An exposed protein surface that mixes greasy and charged side chains poses a double problem for a binder, which must shield the nonpolar groups from water without stranding the charges beside them. Here that surface belongs to 2-amino-4-hydroxy-6-hydroxymethyldihydropteridine pyrophosphokinase, a folate biosynthesis enzyme from an Aquificota bacterium, and the binder is a helical miniprotein of 68 residues. All structures are computer models, and all effects on binding are predicted from them rather than measured.

Target sequence: MATVYISLGSNMGSRLANCLTALERMEGFGIKVEKGSPWFLSEPLGLPQPWFINAVARTYTLMSPHTLLHRLQEIEREMGRKTKGTGGPRIIDLDIILYDRIVLTTPWLTLPHPRFRERRFVLEPLVTLAPRLKDPLTGLTAQELLEKCQDPSRVIPLKTVGKDLEIGGLDRPAHPERLPRAFWCRL

Starting binder sequence: DELERELEAAERVFERRVARIKNPEGKEEGRRVLERFRRYMKEGEDDPSRLVWEMINVDFGSARFLAR

Computed backbone of the complex, before any changes:
């Protein structure tokens, strides 16, 4: 049985519902969710697009790393095909961040995930879940990685929702630092 | 608005999940979590992140994952 940290994200359609559907499909393949981070709103990098909802799940599985990757890709494909007609960004992203303490590089899979140390939307949830979890490549804890992270993207806990937030125009949030005063964002 | 629609879509996923739970204790726990999520939708009380993970883990076999 392996302990696996999996990142989930969505910035298209019903973002939270998409992540919930993905988690249920993961259970259907025998991926057991042990514990999850809080959910976050995260600012997309690069081209203008809607903000993501992100979280990290600590899971257990009997699948090998490559079998697990195949199953996660199957979920992404099935969920993307069901919503392809709406066009645009990602219905669901499922990434393996860490699989036990395995260091692996193949043409199909790199573990730990090669970009996670540069992604605040992975590190922020990961730290809330397992701050002392060590990265087998660097020897640094998740907390230490977050402290060194140069990603300028905003990652905001999903605690309050409000009508005052201009992020309601979800294709390009103009001023995400103005958080709603309503029940979604209570920092 | 769009956010309210997203929360309603999540509520429907939760409803379907509770309906599929076979274990009676897990199903009742799922109903309580769903009611708390509905209250959160109306009043903003509670922690939506915690409610989501509680709902994912309400199955009888997953109940121990909700323990601290």
């Amino acid at each position: 049985m392996a302990t696996v940290y999996i990142s989930l994200g969505s910035n298209m359609g019903s973002r939270l519902a998409n992540c919930l559907t993905a988690l249920e499909r993961m259970e259907g393949f025998g991926i057991k969710v042990e514990k999850g981070s809080p959910w976050f709103l995260s600012e997309p990098l690069g081209l203008p697009q809607p903000w993501f909802i992100n979280a990290v799940a600590r899971t257990y599985t009997l699948m090998s790393p490559h079998t697990l990757l195949h199953r996660l890709q199957e979920i992404e494909r099935e969920m993307g095909r069901k919503t392809k007609g709406t066009g645009g960004p990602r219905i669901i992203d499922l990434d393996i961040i860490l699989y036990d303490r395995i260091v692996l590089t193949t043409p199909w899979l790199t573990l730990p995930h090669p970009r996670f140390r540069e992604r605040r939307f992975v590190l922020e949830p990961l730290v809330t879940l397992a701050p002392r979890l060590k990265d087998p490549l660097t020897g640094l804890t998740a907390q230490e990685l977050l402290e060194k992270c140069q990603d300028p993207s905003r990652v905001i806990p999903l605690k309050t929702v409000g009508k005052d937030l201009e992020i309601g125009g979800l294709d390009r949030p103009a001023h995400p630092e103005r958080l709603p005063r309503a029940f979604w964002c209570r920092l | 608005d769009e956010l309210e629609r997203e929360l309603e879509a999540a509520e429907r996923v939760f409803e379907r999940r509770v309906a599929r739970i076979k274990n009676p204790e897990g199903k009742e726990e799922g109903r309580r979590v769903l009611e708390r999520f509905r209250r959160y939708m109306k009043e903003g009380e509670d922690d939506p992140s915690r409610l989501v993970w509680e709902m994912i883990n309400v199955d009888f076999g997953s109940a121990r994952f909700l323990a601290r």

The binder meets the target mainly through its first and third helices. Each step makes one mutation in the best design so far and is compared with that design.

The W53L variant is predicted to bind much less strongly. In the binder's third helix, W53 lies against target L23, V33, G36, W39 and A57 and hydrogen-bonds to the backbone of target S37. Leucine reaches only target P38, and the binder settles differently, losing the salt bridge from its R17 to target E24. A smaller side chain with no hydrogen-bond donor apparently cannot replace the indole, so tryptophan stays.

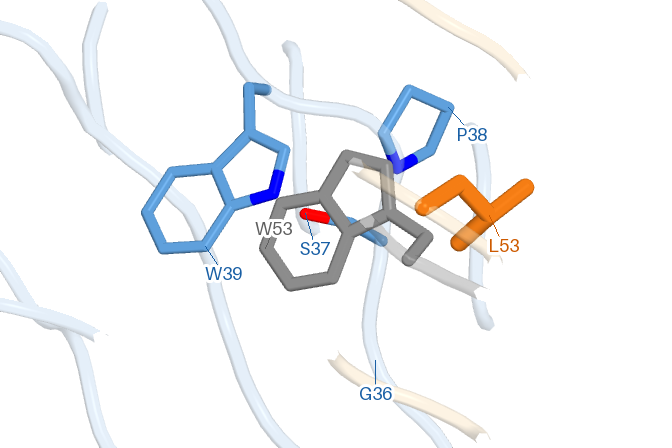
W53L near target G36, S37, P38 and W39, with the old binder laid onto the new pose, the old side chain gray, the new one orange and target residues blue. The close-ups each come from a single predicted structure, whose polar contacts are dashed; the discussion ignores those that don't recur across predictions.

The A9G variant, modelled in complex with the target, is seemingly no different as a binder. A9, in the first helix, only grazes target S14 and A17, and glycine still brushes the latter as the binder moves. The methyl group appears to contribute little, and the mutation is not adopted.

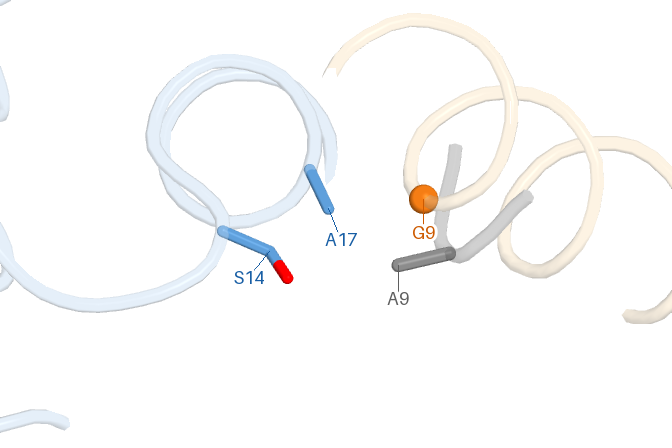
Binder mutation A9G beside target S14 and A17.

Variant R20K is predicted to be affinity-preserving. R20, further along the first helix, forms a salt bridge with target E24, whereas lysine finds no lasting partner in the altered pose. That bridge seems dispensable, perhaps because it is exposed to water and binder R17 already pairs with the same glutamate. The starting design remains the best design so far.

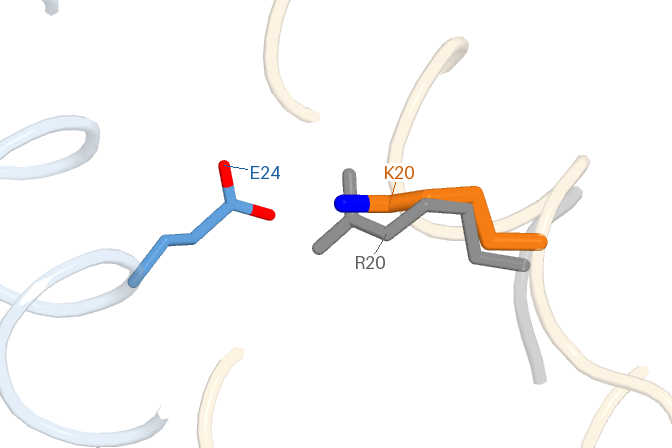
Binder mutation R20K with target E24.

The predicted consequence of R17Y is weakened binding. From the first helix, R17 rests against target E24 and forms salt bridges with both E24 and E27. Tyrosine keeps the contact with E24 and adds a hydrogen bond to the backbone of target L20, but it is neutral. The new bond presumably does not repay the lost charge pairing, and arginine is retained.

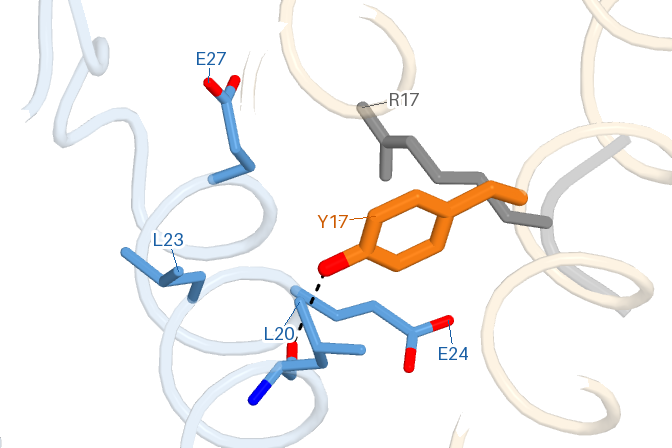
Binder mutation R17Y among target L20, L23, E24 and E27.

The D1E variant is expected to bind less strongly. Neither acid makes a persistent contact with the target from the binder's flexible N-terminus. The binder changes position, but the contacts do not explain the loss. D1 is kept.

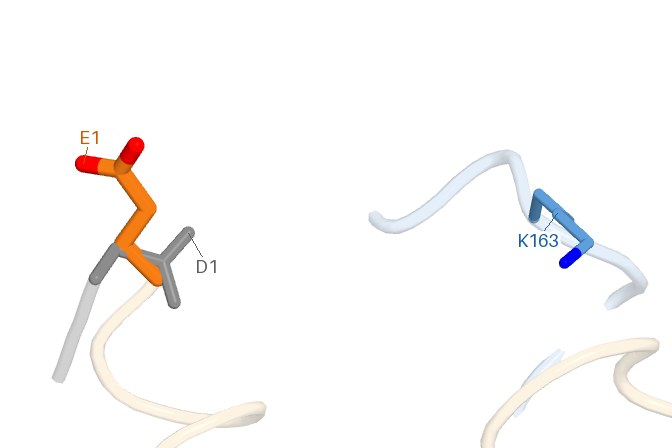
Binder mutation D1E, shown with target K163.

Modelled with the target, the R5E variant seems to bind about as well as its parent. R5, early in the first helix, merely skims target S14, and glutamate has no regular partner. Even a charge reversal and some movement of the binder are tolerated, which suggests a peripheral position. The mutation is not carried forward.

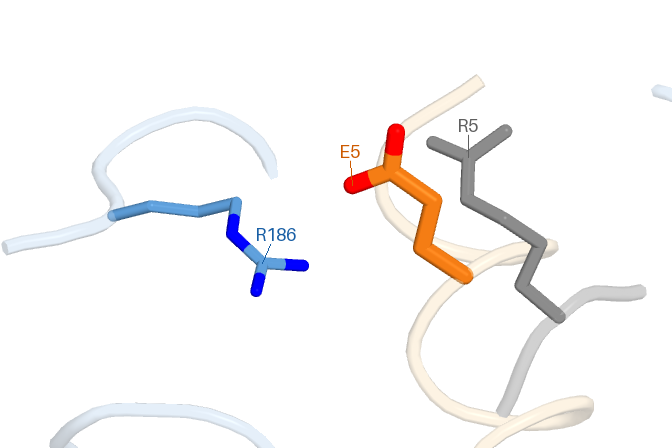
Binder mutation R5E, shown with target R186.

Variant R17N is predicted to be strongly affinity-lowering. The complex can no longer be modelled reliably, so no new contacts can be assigned. Asparagine lacks both the charge that pairs with target E24 and E27 and the length that lets arginine or tyrosine lie against E24, which may be why it fares worse than tyrosine. Arginine again stays.

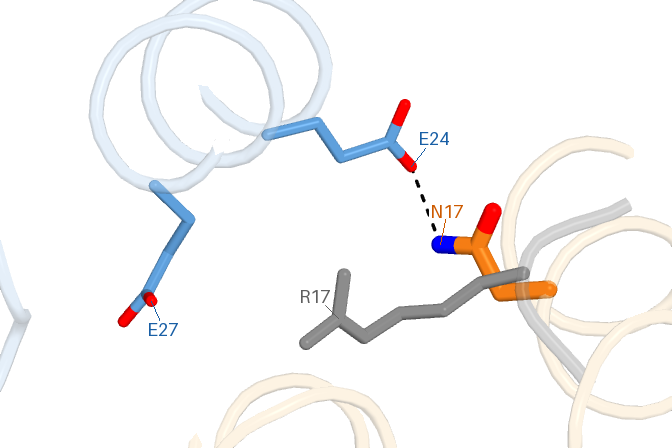
Binder mutation R17N with target E24 and E27.

The expected consequence of L7Y is strengthened binding. L7, in the first helix, has no consistent contact with the target, but the longer aromatic side chain reaches target L16 and L158. Nearby, binder E2 gains contact with target W184, binder L3 meets target L158, and binder E6 adds a hydrogen bond to the backbone of target L16. The ring plausibly covers nonpolar surface that leucine leaves open and seats this end of the helix more closely. L7Y becomes the best design so far.

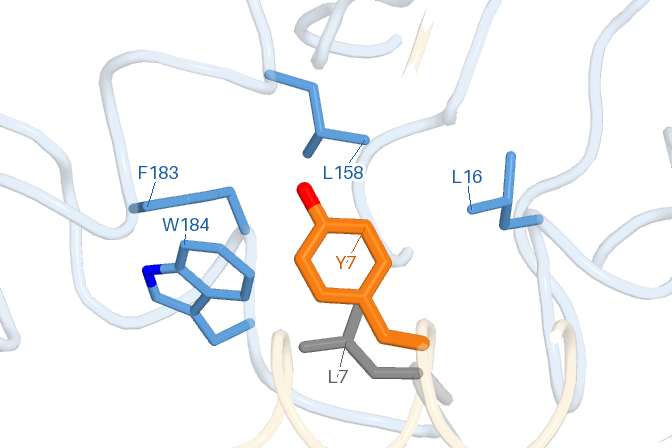
Binder mutation L7Y among target L16, L158, F183 and W184.

The L3I variant is predicted to bind less strongly. Near the start of the first helix, L3 touches target L158 and W184, while isoleucine keeps only L158. As the binder moves, its E2 also leaves W184 and pairs with target R15. Isoleucine branches closer to the backbone, and that shape may fit less well here despite its equal size. L3 is retained.

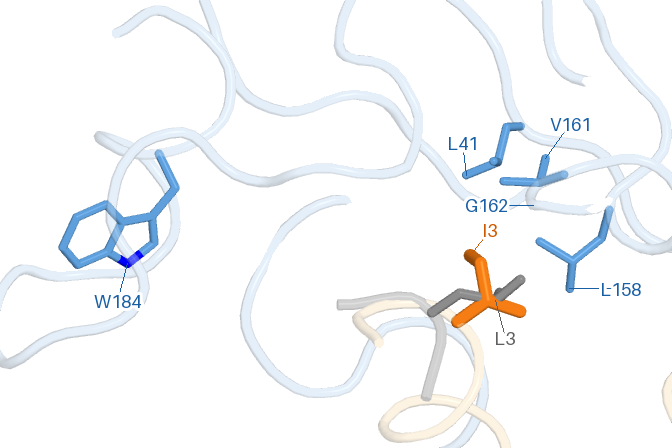
Binder mutation L3I near target L41, L158, V161, G162 and W184.

Modelled in the complex, the A10G variant appears to be a much weaker binder. A10 presses its methyl group against target L16 from the middle of the first helix, and with glycine no dependable binding arrangement emerges. Glycine removes that contact and favors helices less than alanine does. Since the same exchange is tolerated at binder position 9, the lost contact is likely an important part of the cost. A10 is kept.

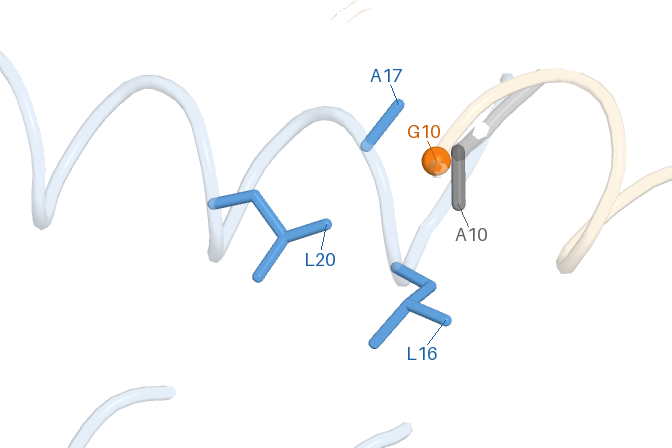
Binder mutation A10G facing target L16, A17 and L20.

Variant E6K is computed to be strongly affinity-lowering. E6, in the first helix, hydrogen-bonds to the backbone of target R15 and L16, lies against target R15 and I53, and forms a salt bridge with R15. Its carboxylate suits the start of a target helix, where backbone NH groups lack partners. Lysine cannot accept those bonds and would bring positive charge next to the arginine, a likely reason why its placement on the target is uncertain. Glutamate stays.

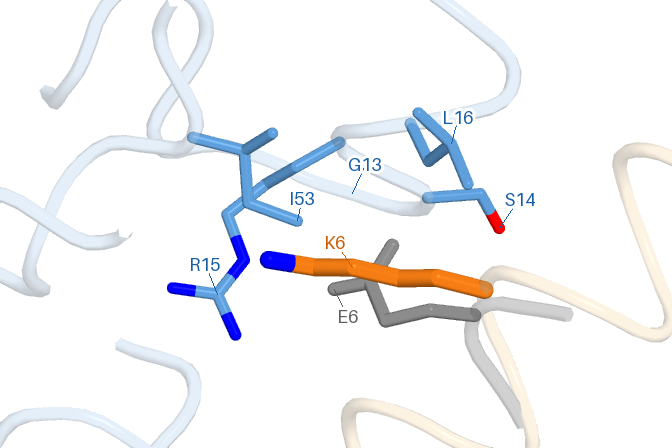
The E6K variant laid onto the earlier design's pose, with target G13, S14, R15, L16 and I53.

The predicted consequence of V52I is strengthened binding. In the third helix, V52 contacts target L20 and W39, whereas isoleucine contacts L16 and W39. The extra carbon may fill this nonpolar space better, although the contacts give only a partial account, since binder E2, V13 and I56 lose touch with target W184, L20 and V33, respectively. L7Y/V52I is now the best design so far.

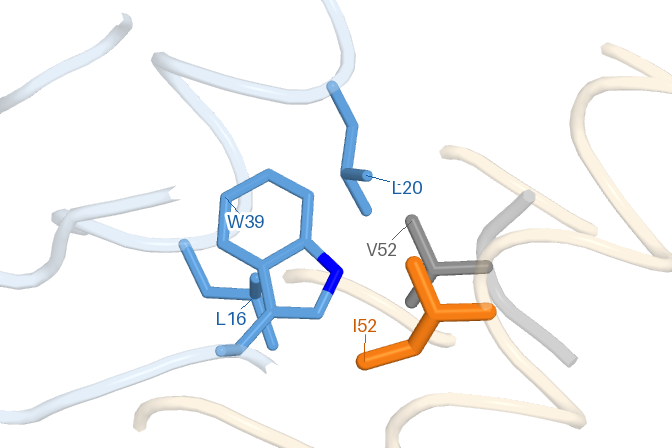
Binder mutation V52I among target L16, L20 and W39.

The V13P variant is expected to bind far less strongly. V13 sits against target A17, and the proline variant yields no trustworthy model of the complex. Proline lacks the backbone NH needed within a helix, so it likely distorts the first helix between binder A10 and R17. Valine is retained.

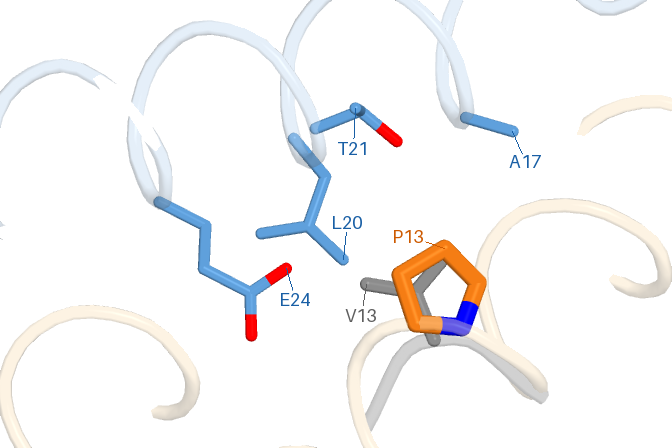
Binder mutation V13P facing target A17, L20, T21 and E24.

Modelled on the target, the R17L variant is seemingly a weaker binder. Leucine still rests against target E24, and binder F60 joins it there, but the salt bridges to target E24 and E27 are gone. As with tyrosine, bulk appears to supply only part of what arginine offers this acidic patch. The mutation is dropped.

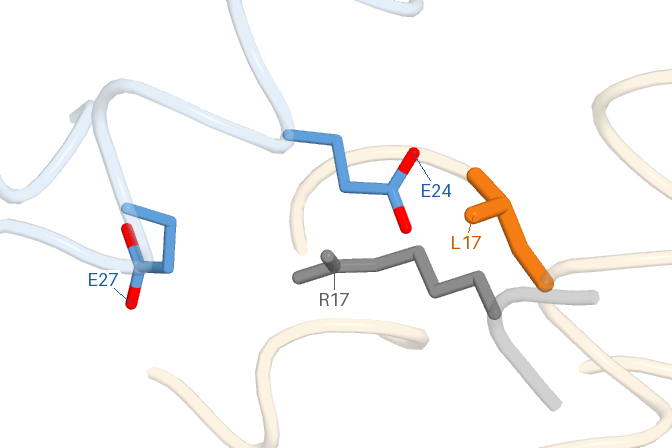
Binder mutation R17L with target E24 and E27.

Variant D59F is predicted to be affinity-lowering. D59, in the loop after the third helix, lies close to the like charge of target E27. Phenylalanine removes that apparent repulsion but finds no stable contact of its own. Binder F60 gains contact with target E24, while binder R17 loses its salt bridge to E27. The aspartate may help to hold that arginine in place, and it is kept.

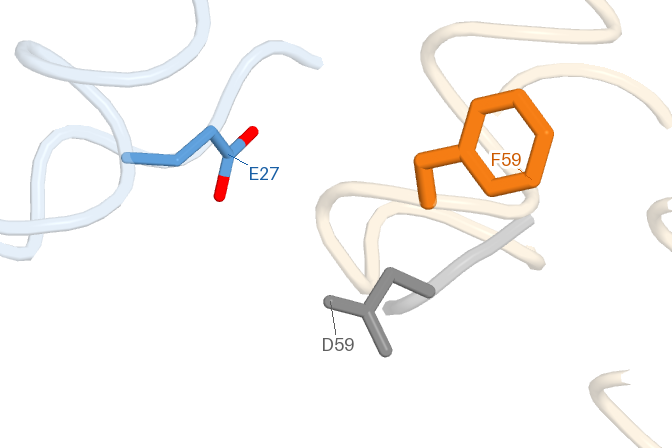
Binder mutation D59F near target E27.

The computed consequence of F60N is strengthened binding. In the same loop, F60 leans on target E27, which asparagine only brushes. The binder repositions, bringing its V13 back to target L20 and putting its D47 in place of its P48 against target K159. Binder S49 leaves target P38 and now hydrogen-bonds to target W39 through its own backbone. A small polar residue may suit the acidic neighborhood better than a phenyl ring, though the gain could also come from the repositioning. L7Y/V52I/F60N becomes the best design so far.

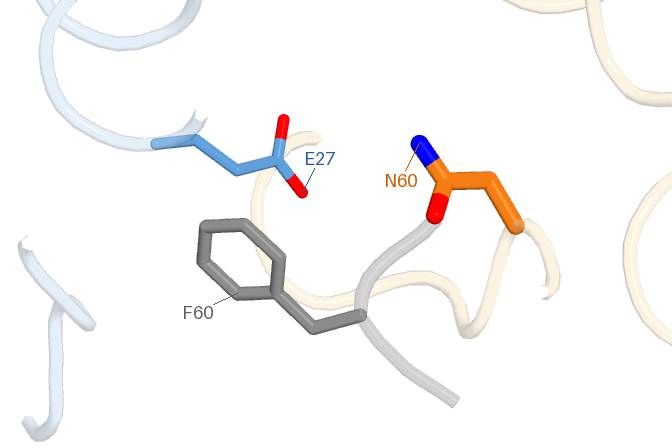
F60N beside target E27, with the old binder laid onto the new pose.

The W53S variant is predicted to bind much less strongly. In this design binder W53 spans target L23, V33, G36, W39, A55 and A57 and still hydrogen-bonds to the backbone of target S37. Serine just skims G36 and S37, and the displaced binder loses the contacts of its L3 with target L158 and its E6 with target I53. Neither a small polar residue nor the earlier leucine seems able to fill this pocket, so tryptophan stays.

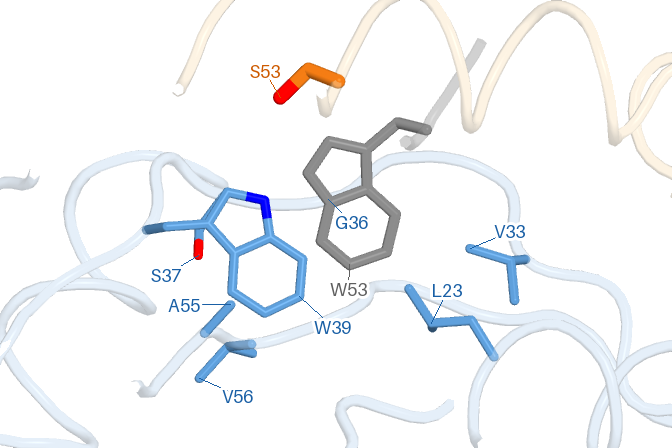
Binder mutation W53S among target L23, V33, G36, S37, W39, A55 and V56.

The best design overall is L7Y/V52I/F60N. It is predicted to bind much more strongly than the starting design, and its interface is modelled with confidence.

Final binder sequence: DELEREYEAAERVFERRVARIKNPEGKEEGRRVLERFRRYMKEGEDDPSRLIWEMINVDNGSARFLAR

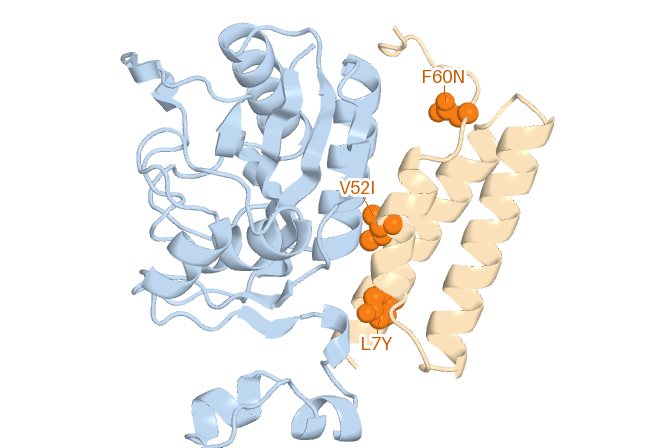
The whole final complex, with the target pale blue, the binder pale orange and the side chains that differ from the start as orange spheres.

The predictions favor a binder with a nonpolar core and matched charges at its edges. Tryptophan at binder position 53 fills the pocket lined by target L23, V33 and W39 and bonds to the backbone of target S37. Target L16 is well covered by alanine at binder position 10, tyrosine at 7 and isoleucine at 52, while leucine at 3 meets target L158. Binder V13, F14 and I56 cover target L20, although the last two are untested. At the edges, the models prefer glutamate at binder position 6 for target R15 and the adjoining backbone, and arginine at 17 for target E24 and E27.

The predictions disfavor shrinking binder W53, reversing the charge of E6, neutralizing R17, and placing glycine at 10, proline at 13 or isoleucine at 3. In the binder loop near target E27, aspartate at 59 and asparagine at 60 each fare better than phenylalanine. Binder positions 5, 9 and 20 tolerate the mutations tried, but the unexplained predicted loss with D1E cautions against assuming that any residue without a target contact is free to change.